Scientist: The target is a gamma-butyrobetaine hydroxylase-like N-terminal domain-containing protein from Burkholderiales genera incertae sedis, possibly just one domain of it: MPSPTPRTDWPQAIVLHKLSRVLELTYADGNQYLLPFELMRVFSPSAEVRGHGPGQETLQTGKRLVEIDSVMQVGNYAIQPHFSDGHDSGIYSWDYLHFLGQNQESLWADYLNRLQAAGADRDAPMPEATSNAHHCSSH

The starting design is a 65-residue minibinder: PPYKGYPVFIIYDGDLIILNVYDPKGRLVLKYKGKLNEESEREVRRRVEELKKEGVKEIRRIIIQ

Folding the sequences together gives this model.
């Protein structure tokens, strides 16, 4: 039967569980991934988090209890979550969601290593972007 | 004209049902949002049948709960 085969690396179903703070992804091949909202938030694909490439990421902290208040569809290719901390600039393509699902454990280990290397506290509040503590503003 | 193999998603967001469909050029070609009930489910089903006549083969779900 010569009909197009649906992409198996795109989600068959997506369930956002607000109370348990996980995104459930189900694929046609039977694979299922549960992505914590914290994982999604600390690995947001937005420029604010990723910077301009590898090694330029801004280490995210204080996201353990982050919620997702709403989700918008972006075209036919992505979702855009609105996180409870105000972060809404991440566009999670179907391909990126699959990548997070497949690499969840290694990504989390990498995040914990980054925290340790920076001497950072996973639960510390993020510095405010405009909270430059200079006593004398000159510009 | 088909939607180039992209699935179409029905979004169930609490007490809302949402159907936003984009063509391959990224233009919004169908927009529906309503309170989730028998009437709106019937309306979304009707619109889905129209999309199938236009060549859409995949209807998938996003559920926010």
């Amino acid at each position: 039967m010569p009909s197009p085969t649906p992409r198996t690396d795109w989600p068959q179903a997506i369930v956002l569980h607000k109370l348990s703070r996980v995104l459930e992804l189900t694929y046609a091949d039977g694979n299922q991934y549960l992505l914590p909202f914290e994982l999604m938030r600390v690995f947001s694909p937005s420029a604010e988090v990723r910077g301009h490439g590898p090694g330029q990421e801004t280490l995210q902290t204080g996201k353990r209890l982050v919620e997702i208040d709403s989700v918008m569809q972006v075209g036919n290719y992505a979702i855009q979550p609105h996180f409870s901390d105000g972060h809404d600039s991440g566009i999670y393509s179907w391909d990126y969601l699959h990548f997070l699902g497949q690499n969840q454990e290694s990504l989390w280990a990498d995040y914990l290593n980054r925290l340790q290397a920076a001497g950072a506290d996973r639960d510390a509040p993020m510095p405010e972007a405009t909270s430059n503590a200079h006593h004398c503003s000159s510009h | 004209p088909p939607y180039k193999g992209y699935p179409v998603f029905i979004i169930y967001d609490g007490d809302l049902i949402i159907l936003n469909v984009y063509d391959p050029k990224g233009r919004l070609v169908l927009k529906y949002k309503g309170k989730l009930n028998e009437e709106s489910e019937r309306e979304v089903r009707r619109r889905v049948e129209e999309l199938k006549k236009e060549g859409v083969k995949e209807i998938r779900r996003i559920i926010i709960q």

Where do they meet?

Colleague: The binder's fourth strand pairs with the target strand running from Q12 to H17. Binder Y6, P7, F9, N20 and Y22 cover a neighbouring patch that includes target W10, Q73, G75, N76 and W94. All structures and changes in binding here are computed, not measured. Each variant is compared with the parent sequence, the best design so far.

Scientist: Take K57→E/Q65→N. Binder loop residue K57 grazes target P4. Q65, ending the fourth strand, rests on target V15 and hydrogen-bonds to H17 and the backbone of L16 and K18. Does this loosen the binder's hold?

Colleague: Yes, the predicted hold is reduced. E57 still grazes P4. N65 keeps the backbone bonds but loses V15 and H17, perhaps because it is shorter. Binder Y6 and Y22 also lose contacts.

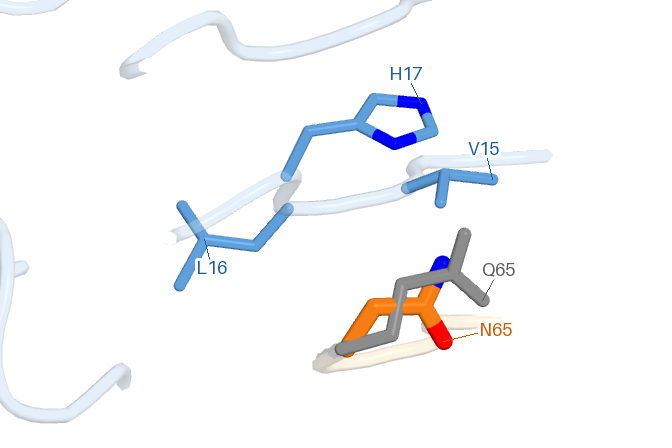
Q65→N beside target V15, L16 and H17, with the old side chain gray, the new one orange and the target's residues blue. Here and below, any dashes link polar atoms that lie close in one sampled model; some don't hold up in repeat predictions, and the text doesn't count them.

Scientist: In that strand, binder I62 touches target I14, while I63 touches V15 and pairs with the backbone of I14 and L16. Is binding lost with I62→L/I63→V?

Colleague: Yes, predicted binding declines. Both keep their contacts, but binder I64 leaves target V71, despite new packing by binder F9 and I11. Small shape changes may shift how the strand sits.

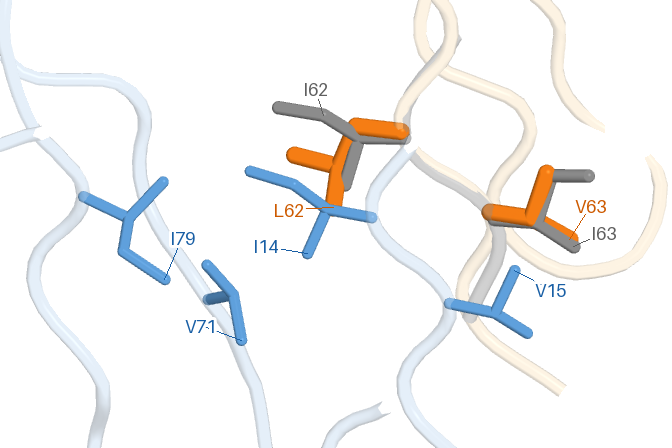
I62→L/I63→V with target I14, V15, V71 and I79.

Scientist: How would you categorise E58→G/Q65→E? Binder E58 lies in a loop against target P6, and Q65 bonds to target H17.

Colleague: Affinity-reducing, by prediction. G58 makes no lasting contact, and E65 keeps V15 and H17 but loses the backbone bond to target K18. Both ends of the strand may be less well anchored.

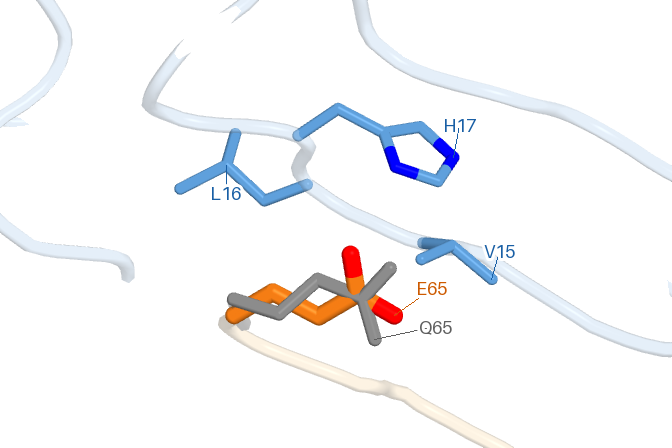
Q65→E with target V15, L16 and H17.

Scientist: Binder F9, in the first strand, lies against target W94. Is F9→N/Q65→L, which also alters the partner of target H17, worse than the parent sequence?

Colleague: Yes, far worse in the model. N9 touches target Q73 instead of W94, L65 loses the bonds to H17 and K18, and binder Y6 loses its packing. Removing an aromatic ring from beside a tryptophan plausibly contributes.

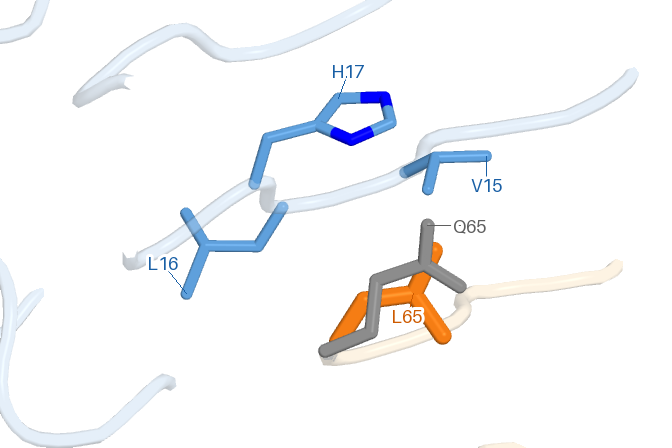
Q65→L with target V15, L16 and H17.

Scientist: Binder R61 pairs with the backbone of target I14, and I62 leans on that same residue. Does R61→H/I62→V weaken the hold?

Colleague: Yes, the predicted hold is greatly reduced. The binder has no reliable placement, so contacts cannot explain why.

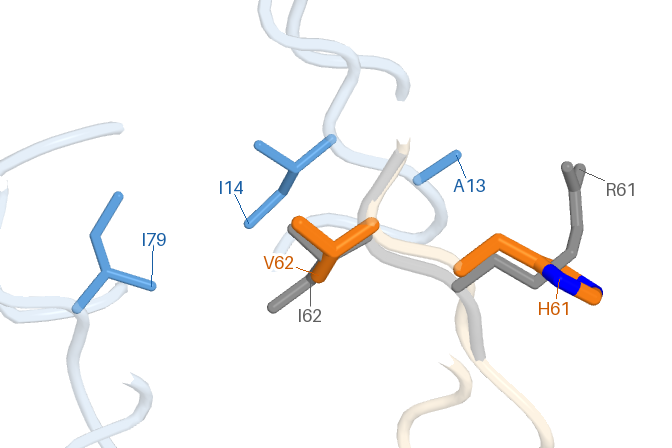
R61→H/I62→V with target A13, I14 and I79.

Scientist: Binder R60, in the fourth strand, bonds to the backbone of target W10 and P11, and I63 pairs with I14 and L16. Does R60→F/I63→P cost binding?

Colleague: Yes, predicted binding falls sharply, and the pose is uncertain. Proline lacks the backbone NH needed for strand pairing, and phenylalanine cannot make arginine's hydrogen bonds. Either could matter.

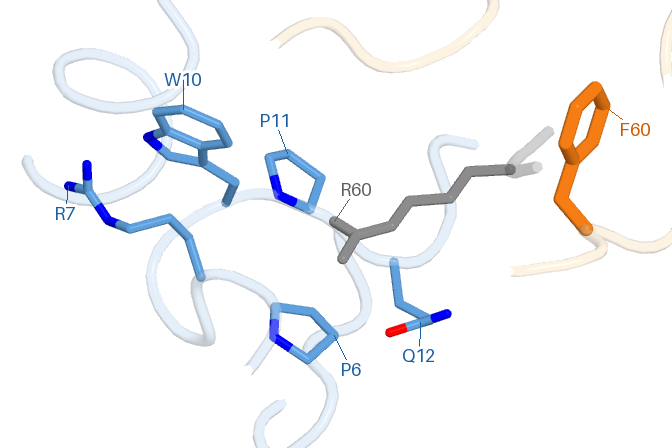
R60→F laid onto the earlier design's pose, with target P6, R7, W10, P11 and Q12.

Scientist: Categorise F9→M/D23→E. Binder F9 meets target W94, while D23, in the second strand, has no lasting target contact.

Colleague: Strongly affinity-reducing, as modelled, with no trustworthy pose. Flexible methionine may substitute poorly for a flat ring, though D23→E could affect the binder's own fold.

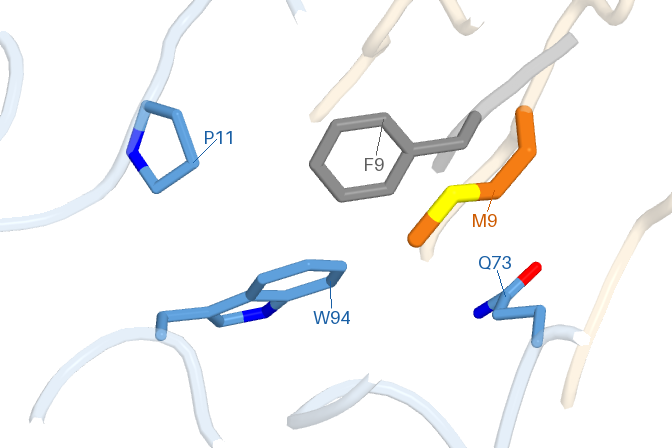
F9→M with target P11, Q73 and W94.

Scientist: D23→V/Q65→M changes that same noncontacting aspartate and the glutamine beside target V15 and H17. Is it worse than the parent sequence?

Colleague: Yes, it is predicted to be much worse. The model cannot place the binder with confidence, leaving the cause open.

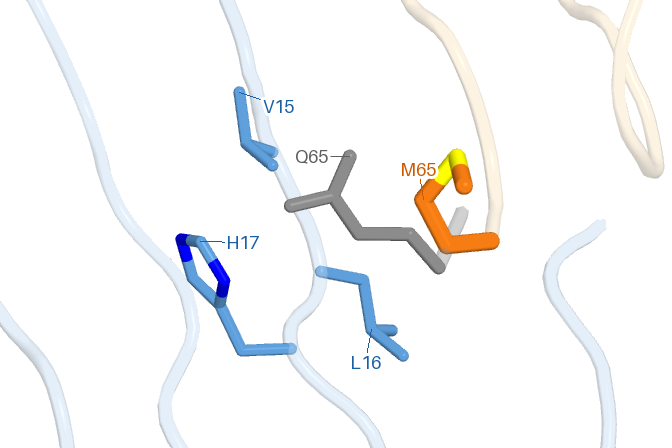
Q65→M laid onto the earlier design's pose, with target V15, L16 and H17.

Scientist: Binder loop residue G5 brushes target W10. Y22, in the second strand, covers G75 and N76 and has a backbone hydrogen bond with N76. Does G5→D/Y22→F reduce the hold?

Colleague: No, the predicted hold becomes firmer, and this becomes the parent sequence. D5 has no stable contact, while F22 lies across target Q73, G75 and N76 without that bond. Binder P7 gains N76 and F9 gains Q73 and N76, as Y6 lets go. Dropping the hydroxyl may let this face settle differently, but G5→D could share the credit.

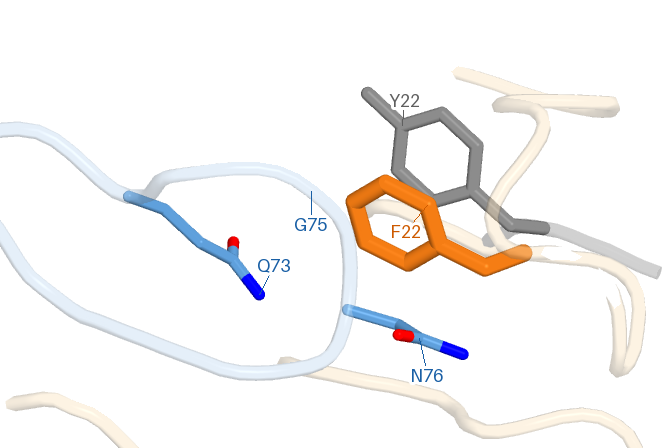
Y22→F with target Q73, G75 and N76, the old binder laid onto the new pose.

Scientist: Binder I11, in the first strand, now touches target Q73, and I63 sits on V15. Is binding lost with I11→L/I63→W?

Colleague: Yes, a large decline is predicted. Both positions keep their partners, so the contacts don't account for it. One possibility is that isoleucine, branched next to the backbone, supports these strands better.

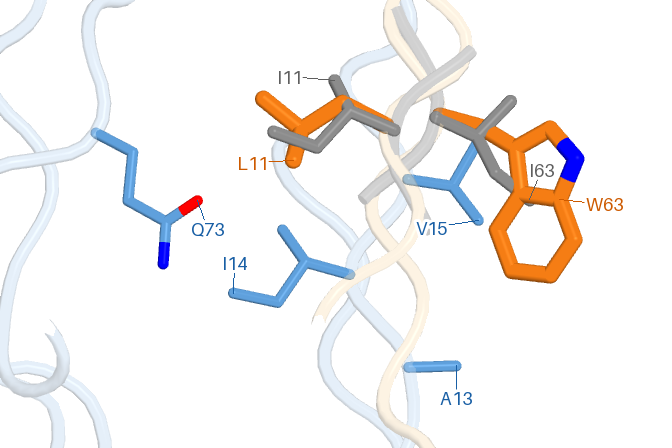
I11→L/I63→W with target A13, I14, V15 and Q73.

Scientist: Where does D5→Y/R61→M fall? Binder D5 is free of the target, and R61 pairs with the backbone of target Q12 and I14.

Colleague: Strongly affinity-reducing, by prediction. No dependable pose emerges, and methionine could in principle make the same backbone bonds, so the reason is unclear.

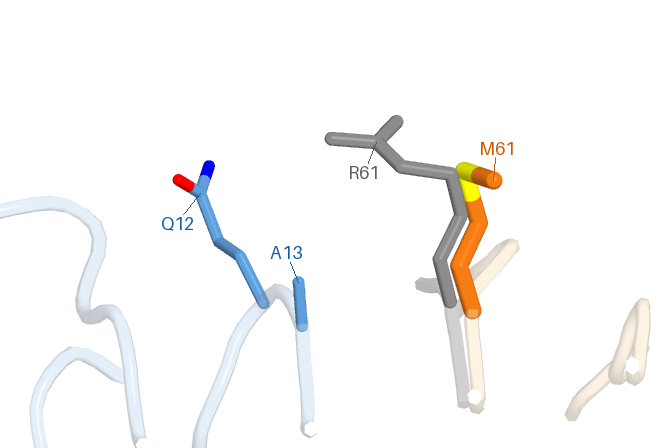
R61→M with target Q12 and A13.

Scientist: Binder R60 bonds to the backbone of target W10 and P11 and rests against W10 and Q12, while I63 covers V15. Is R60→V/I63→Y worse than the parent sequence?

Colleague: Yes, worse as computed. Y63 retains isoleucine's contacts, but V60 keeps only the packing on W10, and binder P7 leaves target N76. Valine may be too short to fill arginine's place.

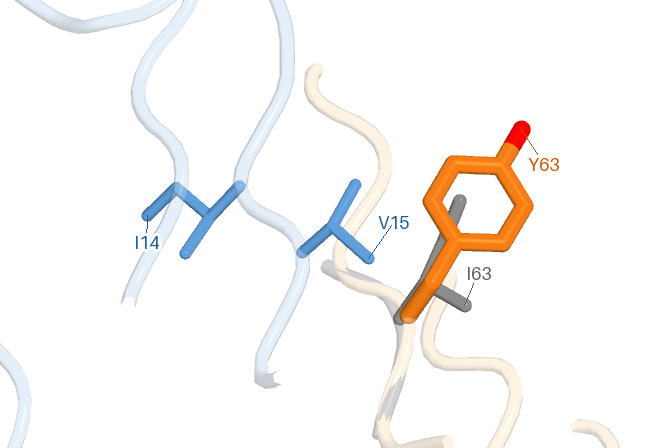
I63→Y with target I14 and V15.

Scientist: Binder P7, in the first strand, touches target W10 and N76, and loop residue I59 just reaches Q12. Does P7→D/I59→V loosen the hold?

Colleague: No, the modelled hold tightens, and this is the new parent sequence. Binder D7 forms a salt bridge with target R7, hydrogen-bonds to N76 and stays against W10, which binder F9 now touches too. V59 still only skims Q12. A carboxylate suits the neighbouring arginine and amide, making D7 the likelier cause, though it isn't tested alone.

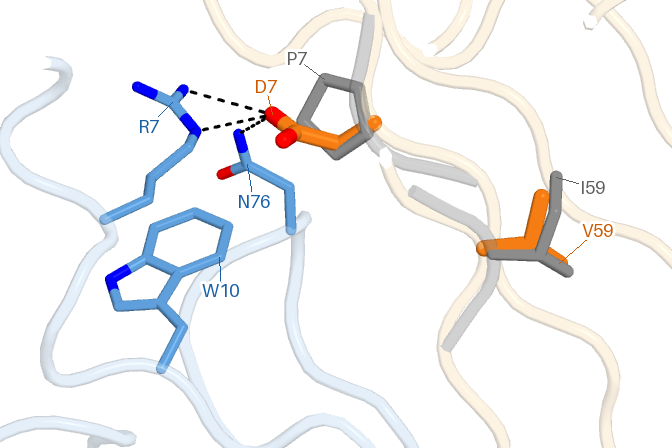
P7→D/I59→V with target R7, W10 and N76.

Scientist: In the binder's loops, K4 has no lasting contact and E58 grazes target Q12. Is binding lost with K4→D/E58→L?

Colleague: Yes, predicted binding drops. Neither new residue engages the target, yet binder D7 loses its salt bridge, and both D7 and F9 leave target W10. The loops may help position the first strand.

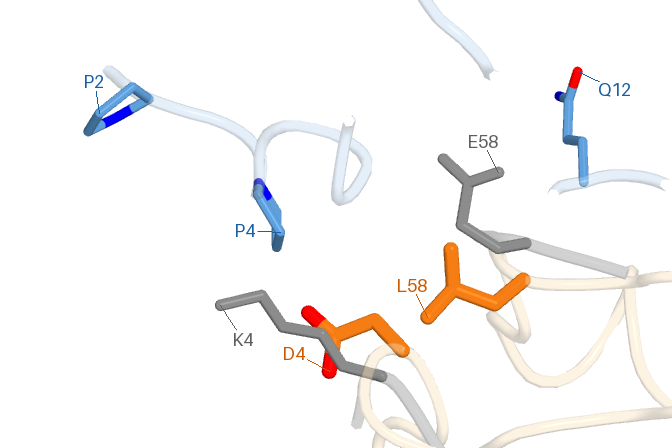
K4→D/E58→L with target P2, P4 and Q12.

Scientist: Categorise F22→E/I63→Q. Binder F22 spans target Q73, G75 and N76, and I63 rests on V15.

Colleague: Strongly affinity-reducing in the prediction, with no settled pose. Both replacements put polar groups where hydrophobic side chains pack, probably making those surfaces costlier to bury.

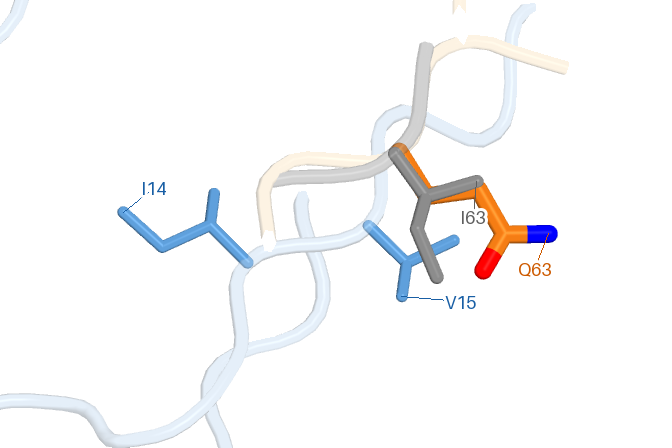
I63→Q with target I14 and V15.

Scientist: Binder R61 pairs with target Q12 and I14, and Q65 touches V15 and bonds to L16, H17 and K18. Is R61→Y/Q65→V worse than the parent sequence?

Colleague: No, they're predicted to be comparable, and the parent sequence stays. The backbone bonds survive. Y61 adds packing on target A13, V65 leaves V15 and packs against H17 instead of bonding to it, and binder I64 gains K18. New packing may offset the losses.

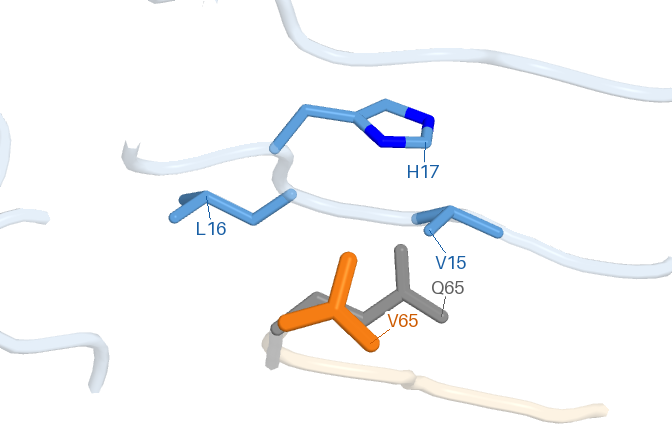
Q65→V with target V15, L16 and H17.

Scientist: Does E58→V/Q65→Y weaken the hold? Binder E58 skims target Q12, and Q65 has those same contacts from V15 to K18.

Colleague: Yes, the predicted hold is weaker. V58 still skims Q12, but Y65 keeps only the backbone bonds, and binder F9 leaves target W10. The ring seems to offer nothing in exchange for the V15 and H17 contacts.

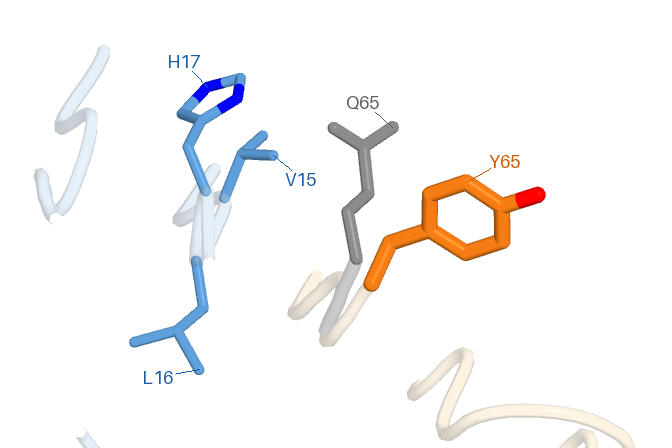
Q65→Y with target V15, L16 and H17.

Scientist: Binder I11 touches target Q73, while R60 lies against W10 and Q12 and bonds to the backbone of P11. Is binding lost with I11→T/R60→M?

Colleague: No, predicted binding is preserved, though the parent sequence is kept. T11 hardly reaches Q73, binder N20 and F22 lose their contacts with it, and F9 leaves W10. M60, however, nestles against target W10, P11, I14 and W94, and that hydrophobic packing may compensate.

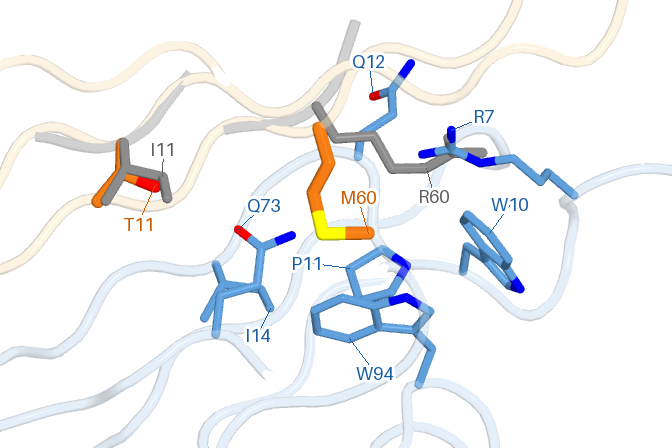
I11→T/R60→M with target R7, W10, P11, Q12, I14, Q73 and W94.

Scientist: How does F9→N/N20→G classify? Binder F9 touches target W10, Q73, N76 and W94, and N20, in the second strand, hydrogen-bonds to Q73.

Colleague: Strongly affinity-reducing, as computed. N9 bonds to Q73 but loses the other partners, G20 has no lasting contact, and binder D7 loses its salt bridge. A small amide probably cannot cover what the ring does, and glycine may also loosen the strand.

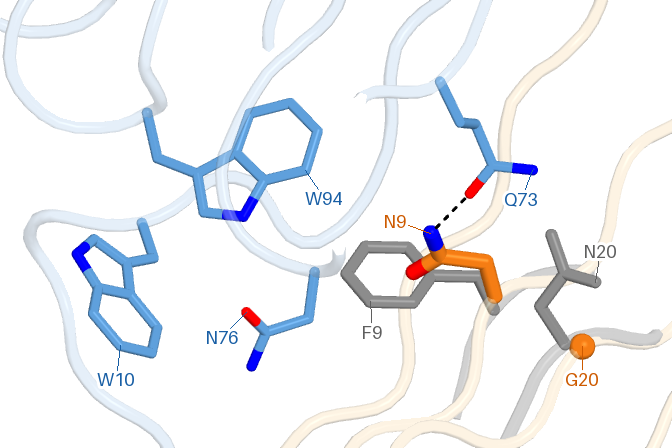
F9→N/N20→G with target W10, Q73, N76 and W94.

Scientist: Which design is best overall?

Colleague: The one carrying G5→D/P7→D/Y22→F/I59→V. It has a confidently modelled interface and is predicted to bind far better than the start: PPYKDYDVFIIYDGDLIILNVFDPKGRLVLKYKGKLNEESEREVRRRVEELKKEGVKEVRRIIIQ

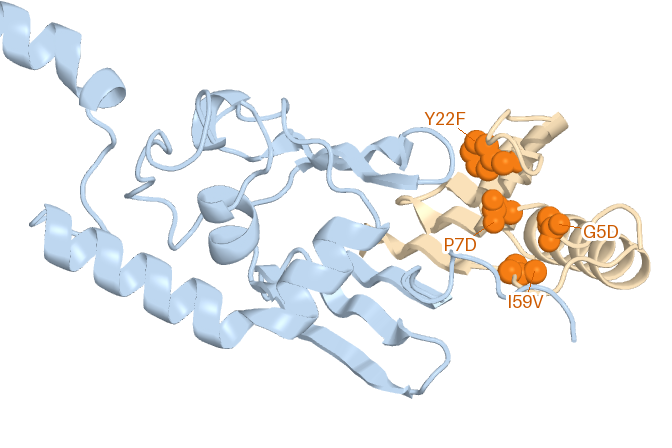
The whole final complex, with the target pale blue, the binder pale orange and the side chains that differ from the start as orange spheres.

Scientist: What does this target want from a binder?

Colleague: The predictions favor a strand paired along target Q12 to K18 through binder positions 61, 63 and 65, with isoleucines at 62 to 64 and packing on target V15, L16 and V71. Beside it, they favor phenylalanine at binder 9 against target W10 and W94, phenylalanine at 22 over Q73 to N76, and aspartate at 7 facing R7 and N76. Binder I11 and N20 support the contact with target Q73.

Binder position 60 seems to suit a long side chain, arginine or methionine. Arginine at 61 and glutamine at 65 do about as well as tyrosine and valine together, so the hydrogen bond to target H17 looks replaceable.

The predictions argue against giving up the ring at binder 9, acid at 22, and proline, polar or bulky residues at 63. Even positions with little target contact, such as 4, 23 and 58, deserve care. Since every variant pairs replacements, each preference for a single position remains an inference.